Computed design notes: a three-helix minibinder against the Ans operon repressor protein

The target is the Ans operon repressor protein from Lysinibacillus, a bacterial transcription regulator; the chain used here may be one domain of it: MDILAQRLKKVRENIKKSKPEYTQSFVAKEIGVARTTYTAYENGTKMPPIDTLSNIAKLFDVSIDYLLGRTEKQNLTPQEEDADFQAFANNPELQKFYKELPYSKEEAVQRLRDIWEILKHEN
The starting binder is a minibinder of 89 residues: SDDDEDDDDEEEEEEEFLAIVRLLILAIILLIIAIRNGDIEKIKLYLRIFKFLLKFIKEDEDDEDKKFVAEVLRALIRLAERALRELQQ

Structure prediction before any mutation:
């Protein structure tokens, strides 16, 4: 029924696969609401206030836009605190190399296969 | 798959997979350099990146390319973990 409610439940249950403590009670405690209130969010019978929704998004490590159904992508990339990644991405030699990489899946995978075959034989 | 919206999801999945493969090509080289230099912090960084990327590979019995990329990621994770173990002896 409610995309927010569906995504709240789906994400919590996915996290629970690796962090079994992520029950509805645990999440409610972490975000500062009663358990029955959090259960109502997952059932779609109550809408979380914006502050609460922000806390849930932070706890689940997903974007608010994903929870609200504005995008199909969860928050997939490391955050901007990764200074080494930013220096890597902005390196002019790497930008040139990125530009020369294949733009089709088939060609990119074949290039990876070729590189991997060389590495497997290096011992 | 049962509708026209699968076309949009399929395109996004292909874009994500392509980006993973392109990033992985670069990250392999960077991991090898970090191991050669004994740079523990970069090895730990690349290990986190590999584990993160592996979460986005939907392995499918019929998709040999996704199976291969997942295999490469798992091998790199093992290599990075072994290197960290050896450098910390």

Every structure here is a computer model, and every verdict on binding is a prediction read from the modelled interface, not a measurement.

The site is mostly helical and largely greasy, with the target's Phe85, Phe88, Phe97, Tyr98, Leu101, Leu112, Ile115 and Trp116 exposed to the binder. Charge surrounds it: acids at Glu81, Asp82 and Asp84, bases at Lys105, Arg111 and Arg113. In the starting model, the binder's helix 1 supplies most of the contact, and helix 3 adds Phe68, Val72, Ala75 and Leu76 around Trp116.

The first variant has phenylalanine in place of Arg22, on helix 1. Arg22 hydrogen-bonds to the backbone of the target's Tyr98, Leu101 and Pro102 and lies against Leu101 and Tyr103. With phenylalanine in place, the target is predicted to be engaged far worse than by the best design so far, which stays unchanged. The model does not settle on a reliable pose, so no new contacts can be read. A likely reason is that phenylalanine's side chain cannot replace those hydrogen bonds.

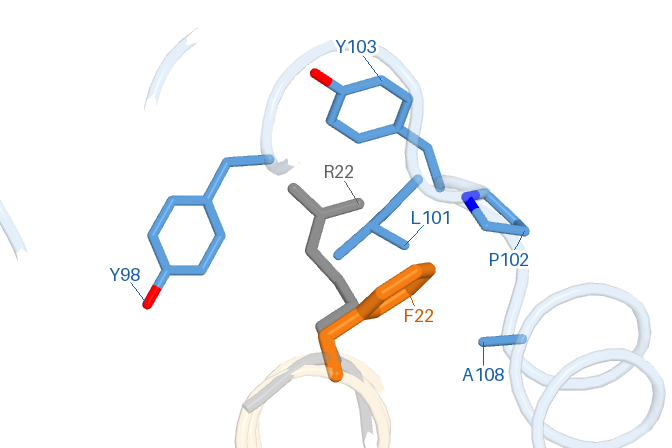
Phenylalanine (orange) in place of Arg22 (gray), with the target's Tyr98, Leu101, Pro102, Tyr103 and Ala108 in blue. Here and below, any dashes link polar atoms that lie close in one sampled model; the discussion ignores those that don't recur across predictions.

Next comes tryptophan in place of Leu23, also on helix 1. Leu23 makes only light contact with the target's Phe85, Phe88 and Tyr98. Predicted affinity improves over the best design so far, and Trp23 is carried forward. It lies against Phe85, Phe88, Ala89 and Tyr98, while the pose shifts and Glu14 gains a salt bridge with Lys105. The broad aromatic side chain probably suits this aromatic patch.

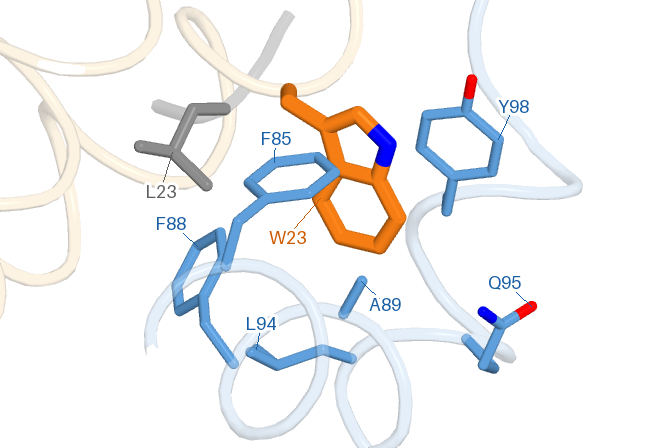
Tryptophan in place of Leu23, with the target's Phe85, Phe88, Ala89, Leu94, Gln95 and Tyr98.

The next variant combines valine in place of Ala19, aspartate in place of Trp23 and tryptophan in place of Lys55. Ala19 grazes the target's Tyr98, Trp23 sits in its aromatic patch, and Lys55, on helix 2, forms a salt bridge with Glu81. The variant is predicted to come out behind the best design so far, which is kept. Asp23 hydrogen-bonds to Tyr98 and touches Ile50; Trp55 finds the target's Asp2, Leu4, Met47 and Leu68; Val19 still only grazes the surface. Losing the aromatic contacts at 23 and the charge pair at 55 may both matter, but the trio cannot be separated.

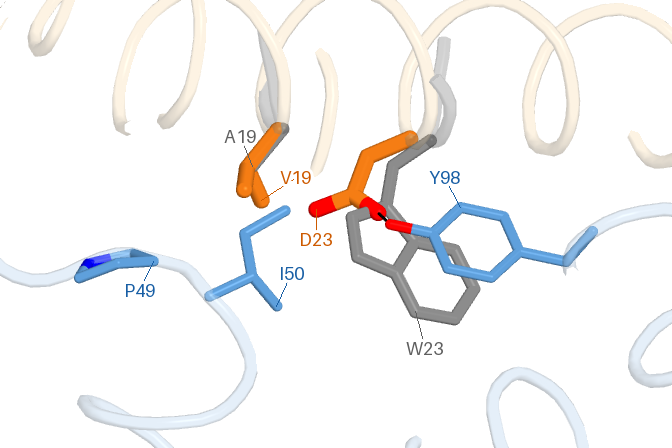
Aspartate in place of Trp23 and valine in place of Ala19, with the target's Pro49, Ile50 and Tyr98.

Phenylalanine in place of Ile25 is tested alone. Ile25, on helix 1, rests against the target's Arg111, Leu112 and Ile115. Predicted affinity is greatly diminished versus the best design so far, and Ile25 stays. No dependable pose emerges. The larger, flat ring may simply fit poorly where isoleucine sits.

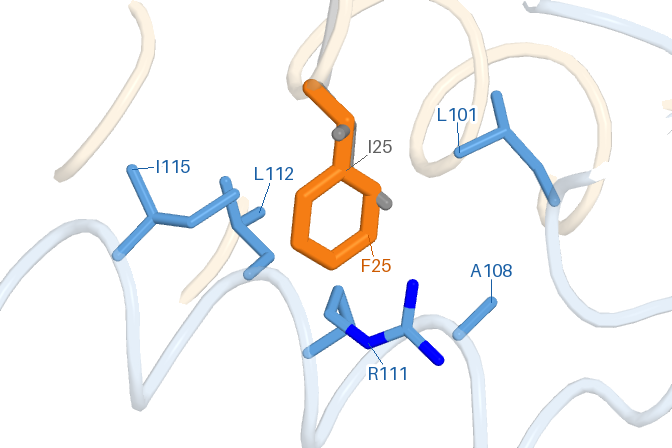
Phenylalanine in place of Ile25, with the target's Leu101, Ala108, Arg111, Leu112 and Ile115.

Another variant has isoleucine in place of Leu24, histidine in place of Leu30 and glutamate in place of Arg48. Leu24 meets the target's Leu112, Leu30 meets Phe88 and Leu94, and Arg48, on helix 2, pairs with Asp84. With all three in place, the target is predicted to be engaged far worse than by the best design so far, which stands. Ile24 keeps Leu112, His30 keeps Phe88 but not Leu94, and Glu48 has no steady partner. Reversing the charge near an acid is a plausible fault, though the group hides each share.

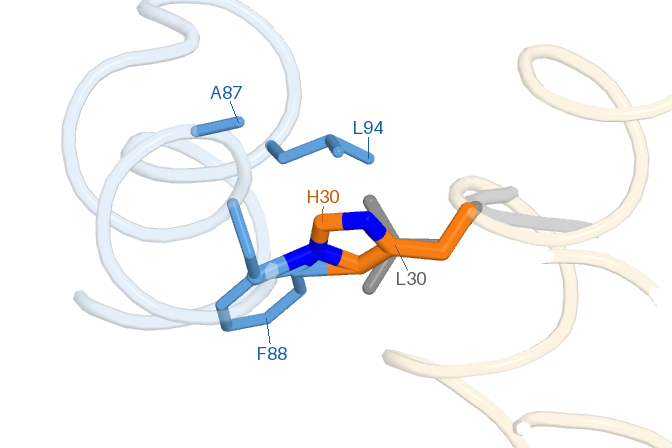
Histidine in place of Leu30, with the target's Ala87, Phe88 and Leu94.

On helix 3, the substitution is phenylalanine in place of Ala75, which sits against the target's Trp116. Predicted affinity is about level with the best design so far; the earlier design is kept. Phe75 also meets Trp116, but neighbouring Leu76 loses its contact there. One contact may be offsetting the other.

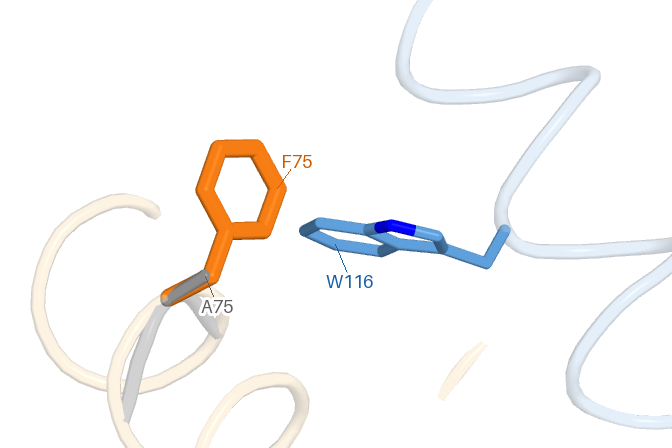
Phenylalanine in place of Ala75, with the target's Trp116.

The next variant carries isoleucine in place of Lys55, isoleucine in place of Glu64 and serine in place of Asp65. Lys55 pairs with the target's Glu81, Glu64 lightly touches Arg113, and Asp65 both pairs with Arg113 and touches Val109. The variant is expected to fall behind the best design so far, which remains. Ile55 brushes only Met1, Ile64 finds no steady contact, and Ser65 keeps Val109 alone. Uncharged side chains cannot keep these salt bridges, a likely shared cost.

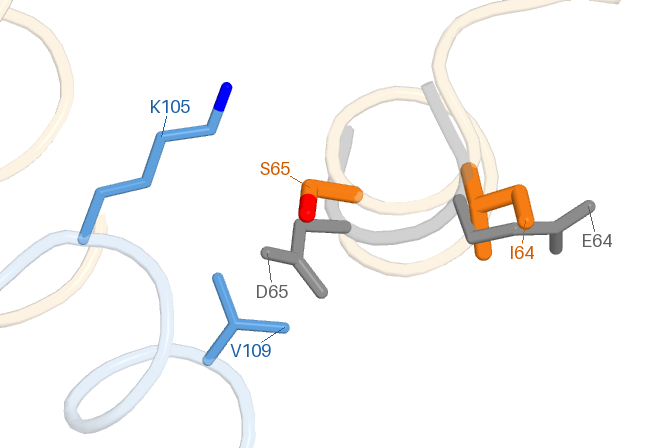
Serine in place of Asp65 and isoleucine in place of Glu64, with the target's Lys105 and Val109.

Now glutamine replaces Leu45, asparagine replaces Arg48 and tyrosine replaces Arg74. Leu45 only grazes the target's Asp84, Arg48 pairs with that same Asp84, and Arg74, on helix 3, has no steady contact. With these in place, the target is predicted to be engaged worse than by the best design so far, so none is adopted. Gln45 grazes Arg70, while Asn48 and Tyr74 have no steady contact. The pose shifts, and Trp23 loses Ala89 and Tyr98. Neutral asparagine cannot restore the charge pair at 48, which may contribute.

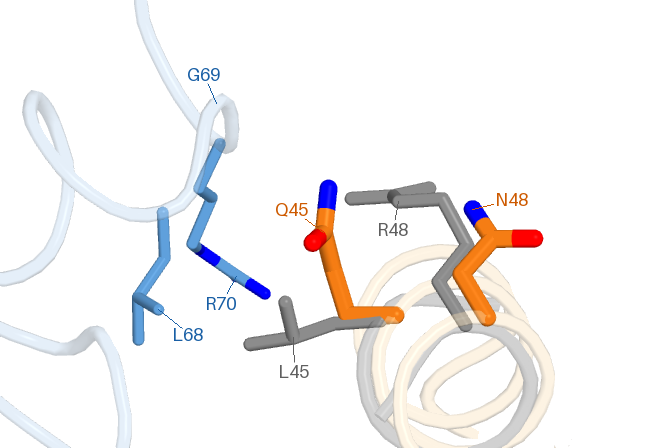
Glutamine in place of Leu45 and asparagine in place of Arg48, with the target's Leu68, Gly69 and Arg70.

Asparagine in place of Trp23 tests that position alone. Trp23 lies against the target's Phe85, Phe88, Ala89 and Tyr98. Predicted affinity is diminished versus the best design so far, and Trp23 is retained. Asn23 makes only slight contact with Tyr98, even as Ile25 and Ile29 gain Phe97 in a shifted pose. A small polar side chain is probably a poor substitute in this aromatic patch.

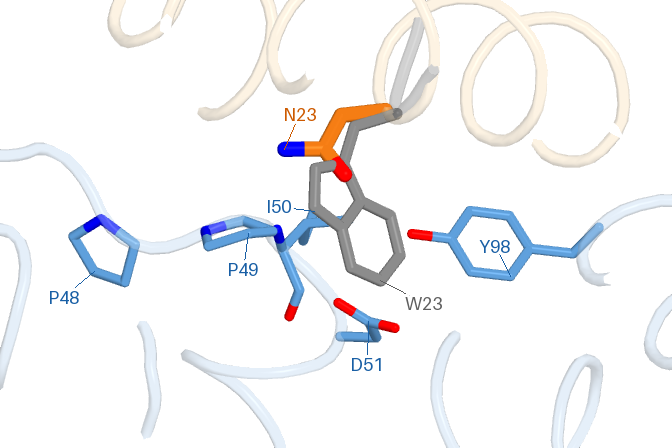
Asparagine in place of Trp23, with the target's Pro48, Pro49, Ile50, Asp51 and Tyr98.

Three substitutions follow together: phenylalanine in place of Trp23, phenylalanine in place of Ile25 and valine in place of Ala75. The old residues touch, respectively, the aromatic patch, the target's Arg111, Leu112 and Ile115, and Trp116. This variant should land far behind the best design so far, by prediction, and is set aside. Again there is no trustworthy pose. Phe25 has the same predicted effect alone, so it could account for the loss; Phe23 and Val75 remain unjudged.

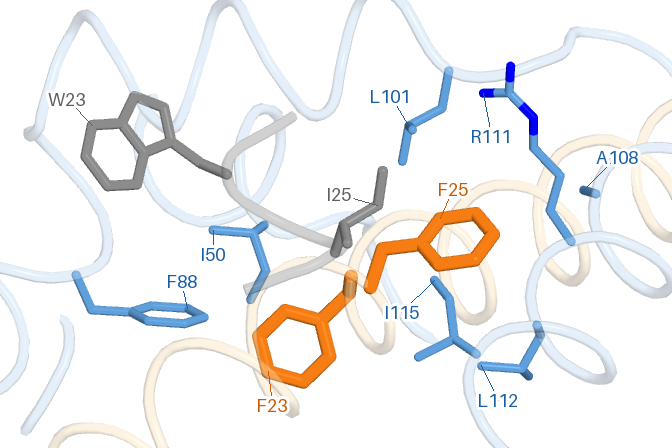
Phenylalanine in place of both Ile25 and Trp23, with the target's Ile50, Phe88, Leu101, Ala108, Arg111, Leu112 and Ile115.

On helix 2, glutamate takes the place of Phe52, which touches the target's Glu81, Asp82 and Phe85. With glutamate in place, the target is predicted to be engaged worse than by the best design so far, and Phe52 stays. Glu52 merely grazes Asp2. An acid beside acids, without phenylalanine's greasy surface, is a likely mismatch.

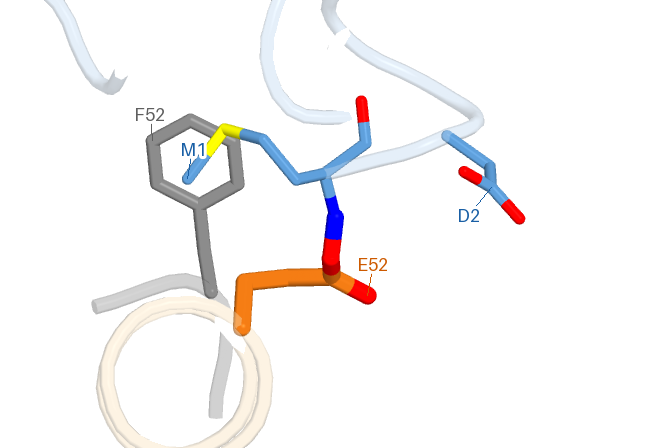
Glutamate in place of Phe52, with the target's Met1 and Asp2.

The next trio is glutamine in place of Glu14, tryptophan in place of Leu26 and asparagine in place of Lys55. Glu14 pairs with the target's Lys105, Leu26 touches Phe97, Tyr98 and Leu101, and Lys55 pairs with Glu81. Predicted affinity is far below that of the best design so far, which is unchanged. The pose is too uncertain to read. Two charged partners are removed and a bulky ring added; any of these might be to blame.

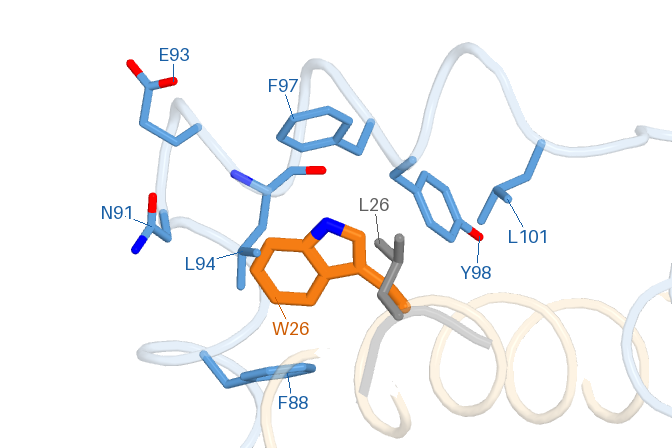
Tryptophan in place of Leu26, with the target's Phe88, Asn91, Glu93, Leu94, Phe97, Tyr98 and Leu101.

Isoleucine in place of Val21, tryptophan in place of Ile25 and tyrosine in place of Phe52 come next. Val21 touches the target's Ala108, Val109 and Leu112; Ile25 touches Arg111, Leu112 and Ile115; Phe52 touches Glu81, Asp82 and Phe85. The variant is predicted to come out behind the best design so far and is not kept. Ile21 holds only Ala108, Trp25 spreads onto Leu101, Pro102 and Ala108 as well, and Tyr52 moves to Asp2 and Met47. Trp25's wider contact does not rescue the variant, and the contacts do not say which substitution costs most.

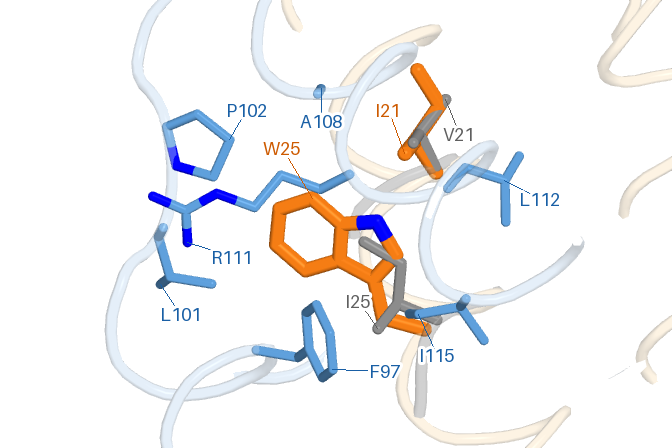
Tryptophan in place of Ile25 and isoleucine in place of Val21, with the target's Phe97, Leu101, Pro102, Ala108, Arg111, Leu112 and Ile115.

Another variant has aspartate in place of Glu14, isoleucine in place of Leu26 and arginine in place of Lys44. Glu14 pairs with the target's Lys105, Leu26 touches Phe97, Tyr98 and Leu101, and Lys44, on helix 2, has no steady contact. Predicted affinity improves greatly over the best design so far, and all three are carried forward. Asp14 keeps the salt bridge, Ile26 adds Leu94, and Arg44 still touches nothing steadily. Ile26 keeps a greasy side chain in a greasy pocket, but these modest contact changes do not fully explain so large a gain.

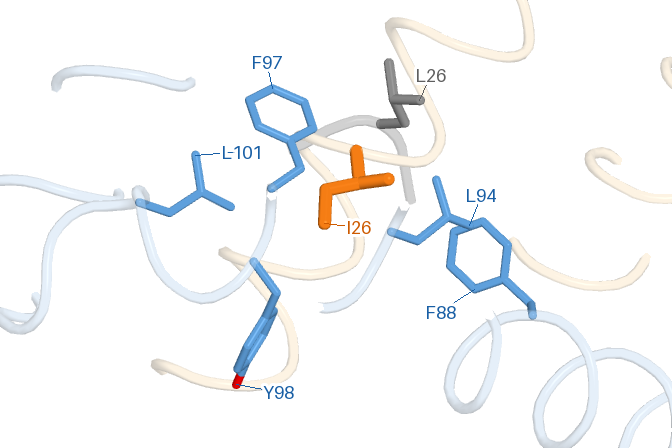
Isoleucine in place of Leu26, with the target's Phe88, Leu94, Phe97, Tyr98 and Leu101.

Glutamate in place of Asp8, methionine in place of Ile28 and arginine in place of Leu79 are tried next. Asp8 and Leu79 have no steady contact; Ile28, on helix 1, lightly touches the target's Leu112, Ile115 and Leu119. With them in place, the target is predicted to be engaged better than by the best design so far, and all three are kept. Met28 makes firmer contact with the same residues, Arg79 grazes Asn123, and Glu8 remains without a partner. Methionine's longer greasy side chain may help, though the trio shares the credit.

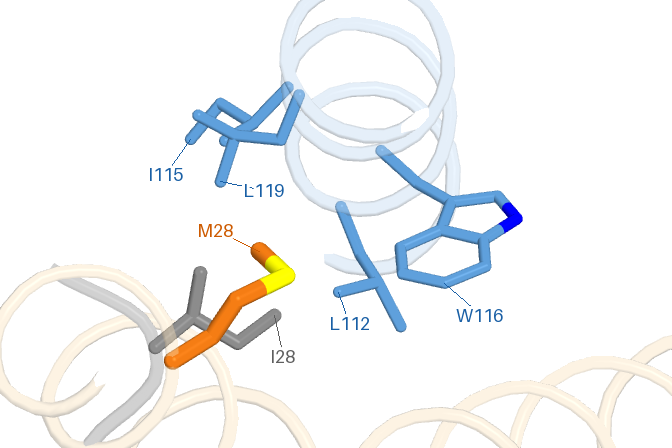
Methionine in place of Ile28, with the target's Leu112, Ile115, Trp116 and Leu119.

The next variant places glutamate at Asp9, arginine at Glu15 and tyrosine at Phe52. Asp9 has no steady contact, Glu15 grazes the target's Pro49, and Phe52 now sits among Ile50, Ile64, Glu81, Asp82 and Phe85. Predicted affinity is far lower than for the best design so far, which is retained. Glu9 and Arg15 have no steady contact, and Tyr52 only grazes Asp2 and Leu4. Tyrosine's added polarity may suit the greasy part of this pocket poorly, though the other two substitutions are not cleared.

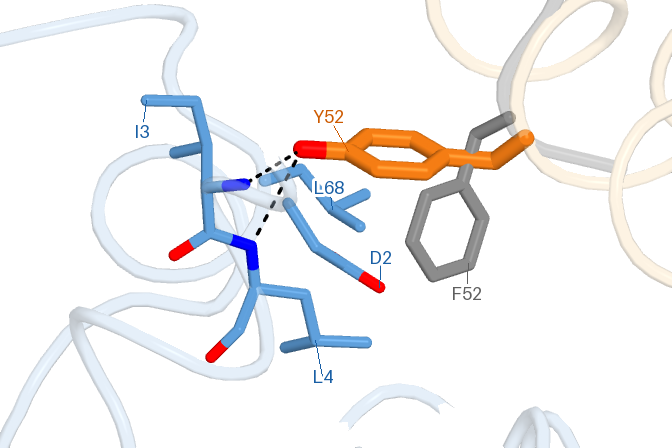
Tyrosine in place of Phe52, with the target's Asp2, Ile3, Leu4 and Leu68.

That was the last trial. The overall best is the variant that brought in Glu8, Met28 and Arg79, on top of Trp23, Asp14, Ile26 and Arg44. It is predicted to bind far better than the starting design: SDDDEDDEDEEEEDEEFLAIVRWLIIAMILLIIAIRNGDIEKIRLYLRIFKFLLKFIKEDEDDEDKKFVAEVLRALIRRAERALRELQQ

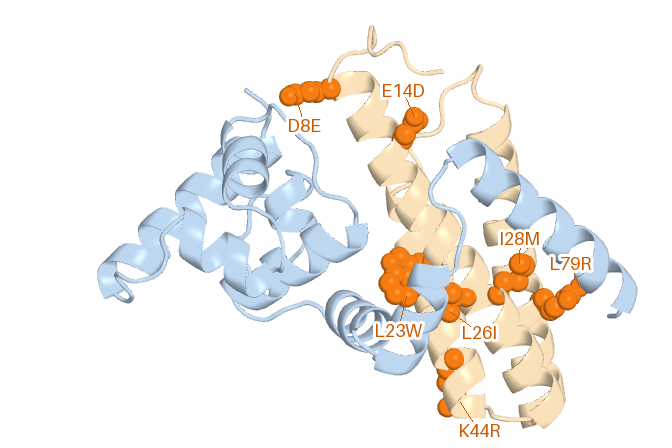
The whole final complex, target pale blue and binder pale orange, with side chains that differ from the start as orange spheres.

Taken together, the predictions favor a binder whose helix 1 covers the target's greasy groove. Position 23 wants tryptophan against Phe85, Phe88, Ala89 and Tyr98; leucine and asparagine each fare worse in direct comparisons, and aspartate and phenylalanine appear only in losing groups. Position 25 wants isoleucine: phenylalanine fails alone, and tryptophan loses in company. Isoleucine at 26 and methionine at 28 look favorable, but each arrives with other substitutions. Arg22 should stay, since its side chain reaches backbone that phenylalanine cannot serve.

On helix 2, position 52 favors phenylalanine; glutamate loses alone, and tyrosine loses in both of its groups. Basic residues at 48 and 55 suit the target's acids, Asp84 and Glu81, and an acid at 14 suits Lys105. Every variant that removes one of these charges is predicted to do worse, but always alongside other changes, so that advice is more tentative. On helix 3, position 75 tolerates either alanine or phenylalanine beside Trp116. What the predictions advise against is polar or acidic side chains in the aromatic patch, aromatic rings at 25, and the loss of charges that already have partners.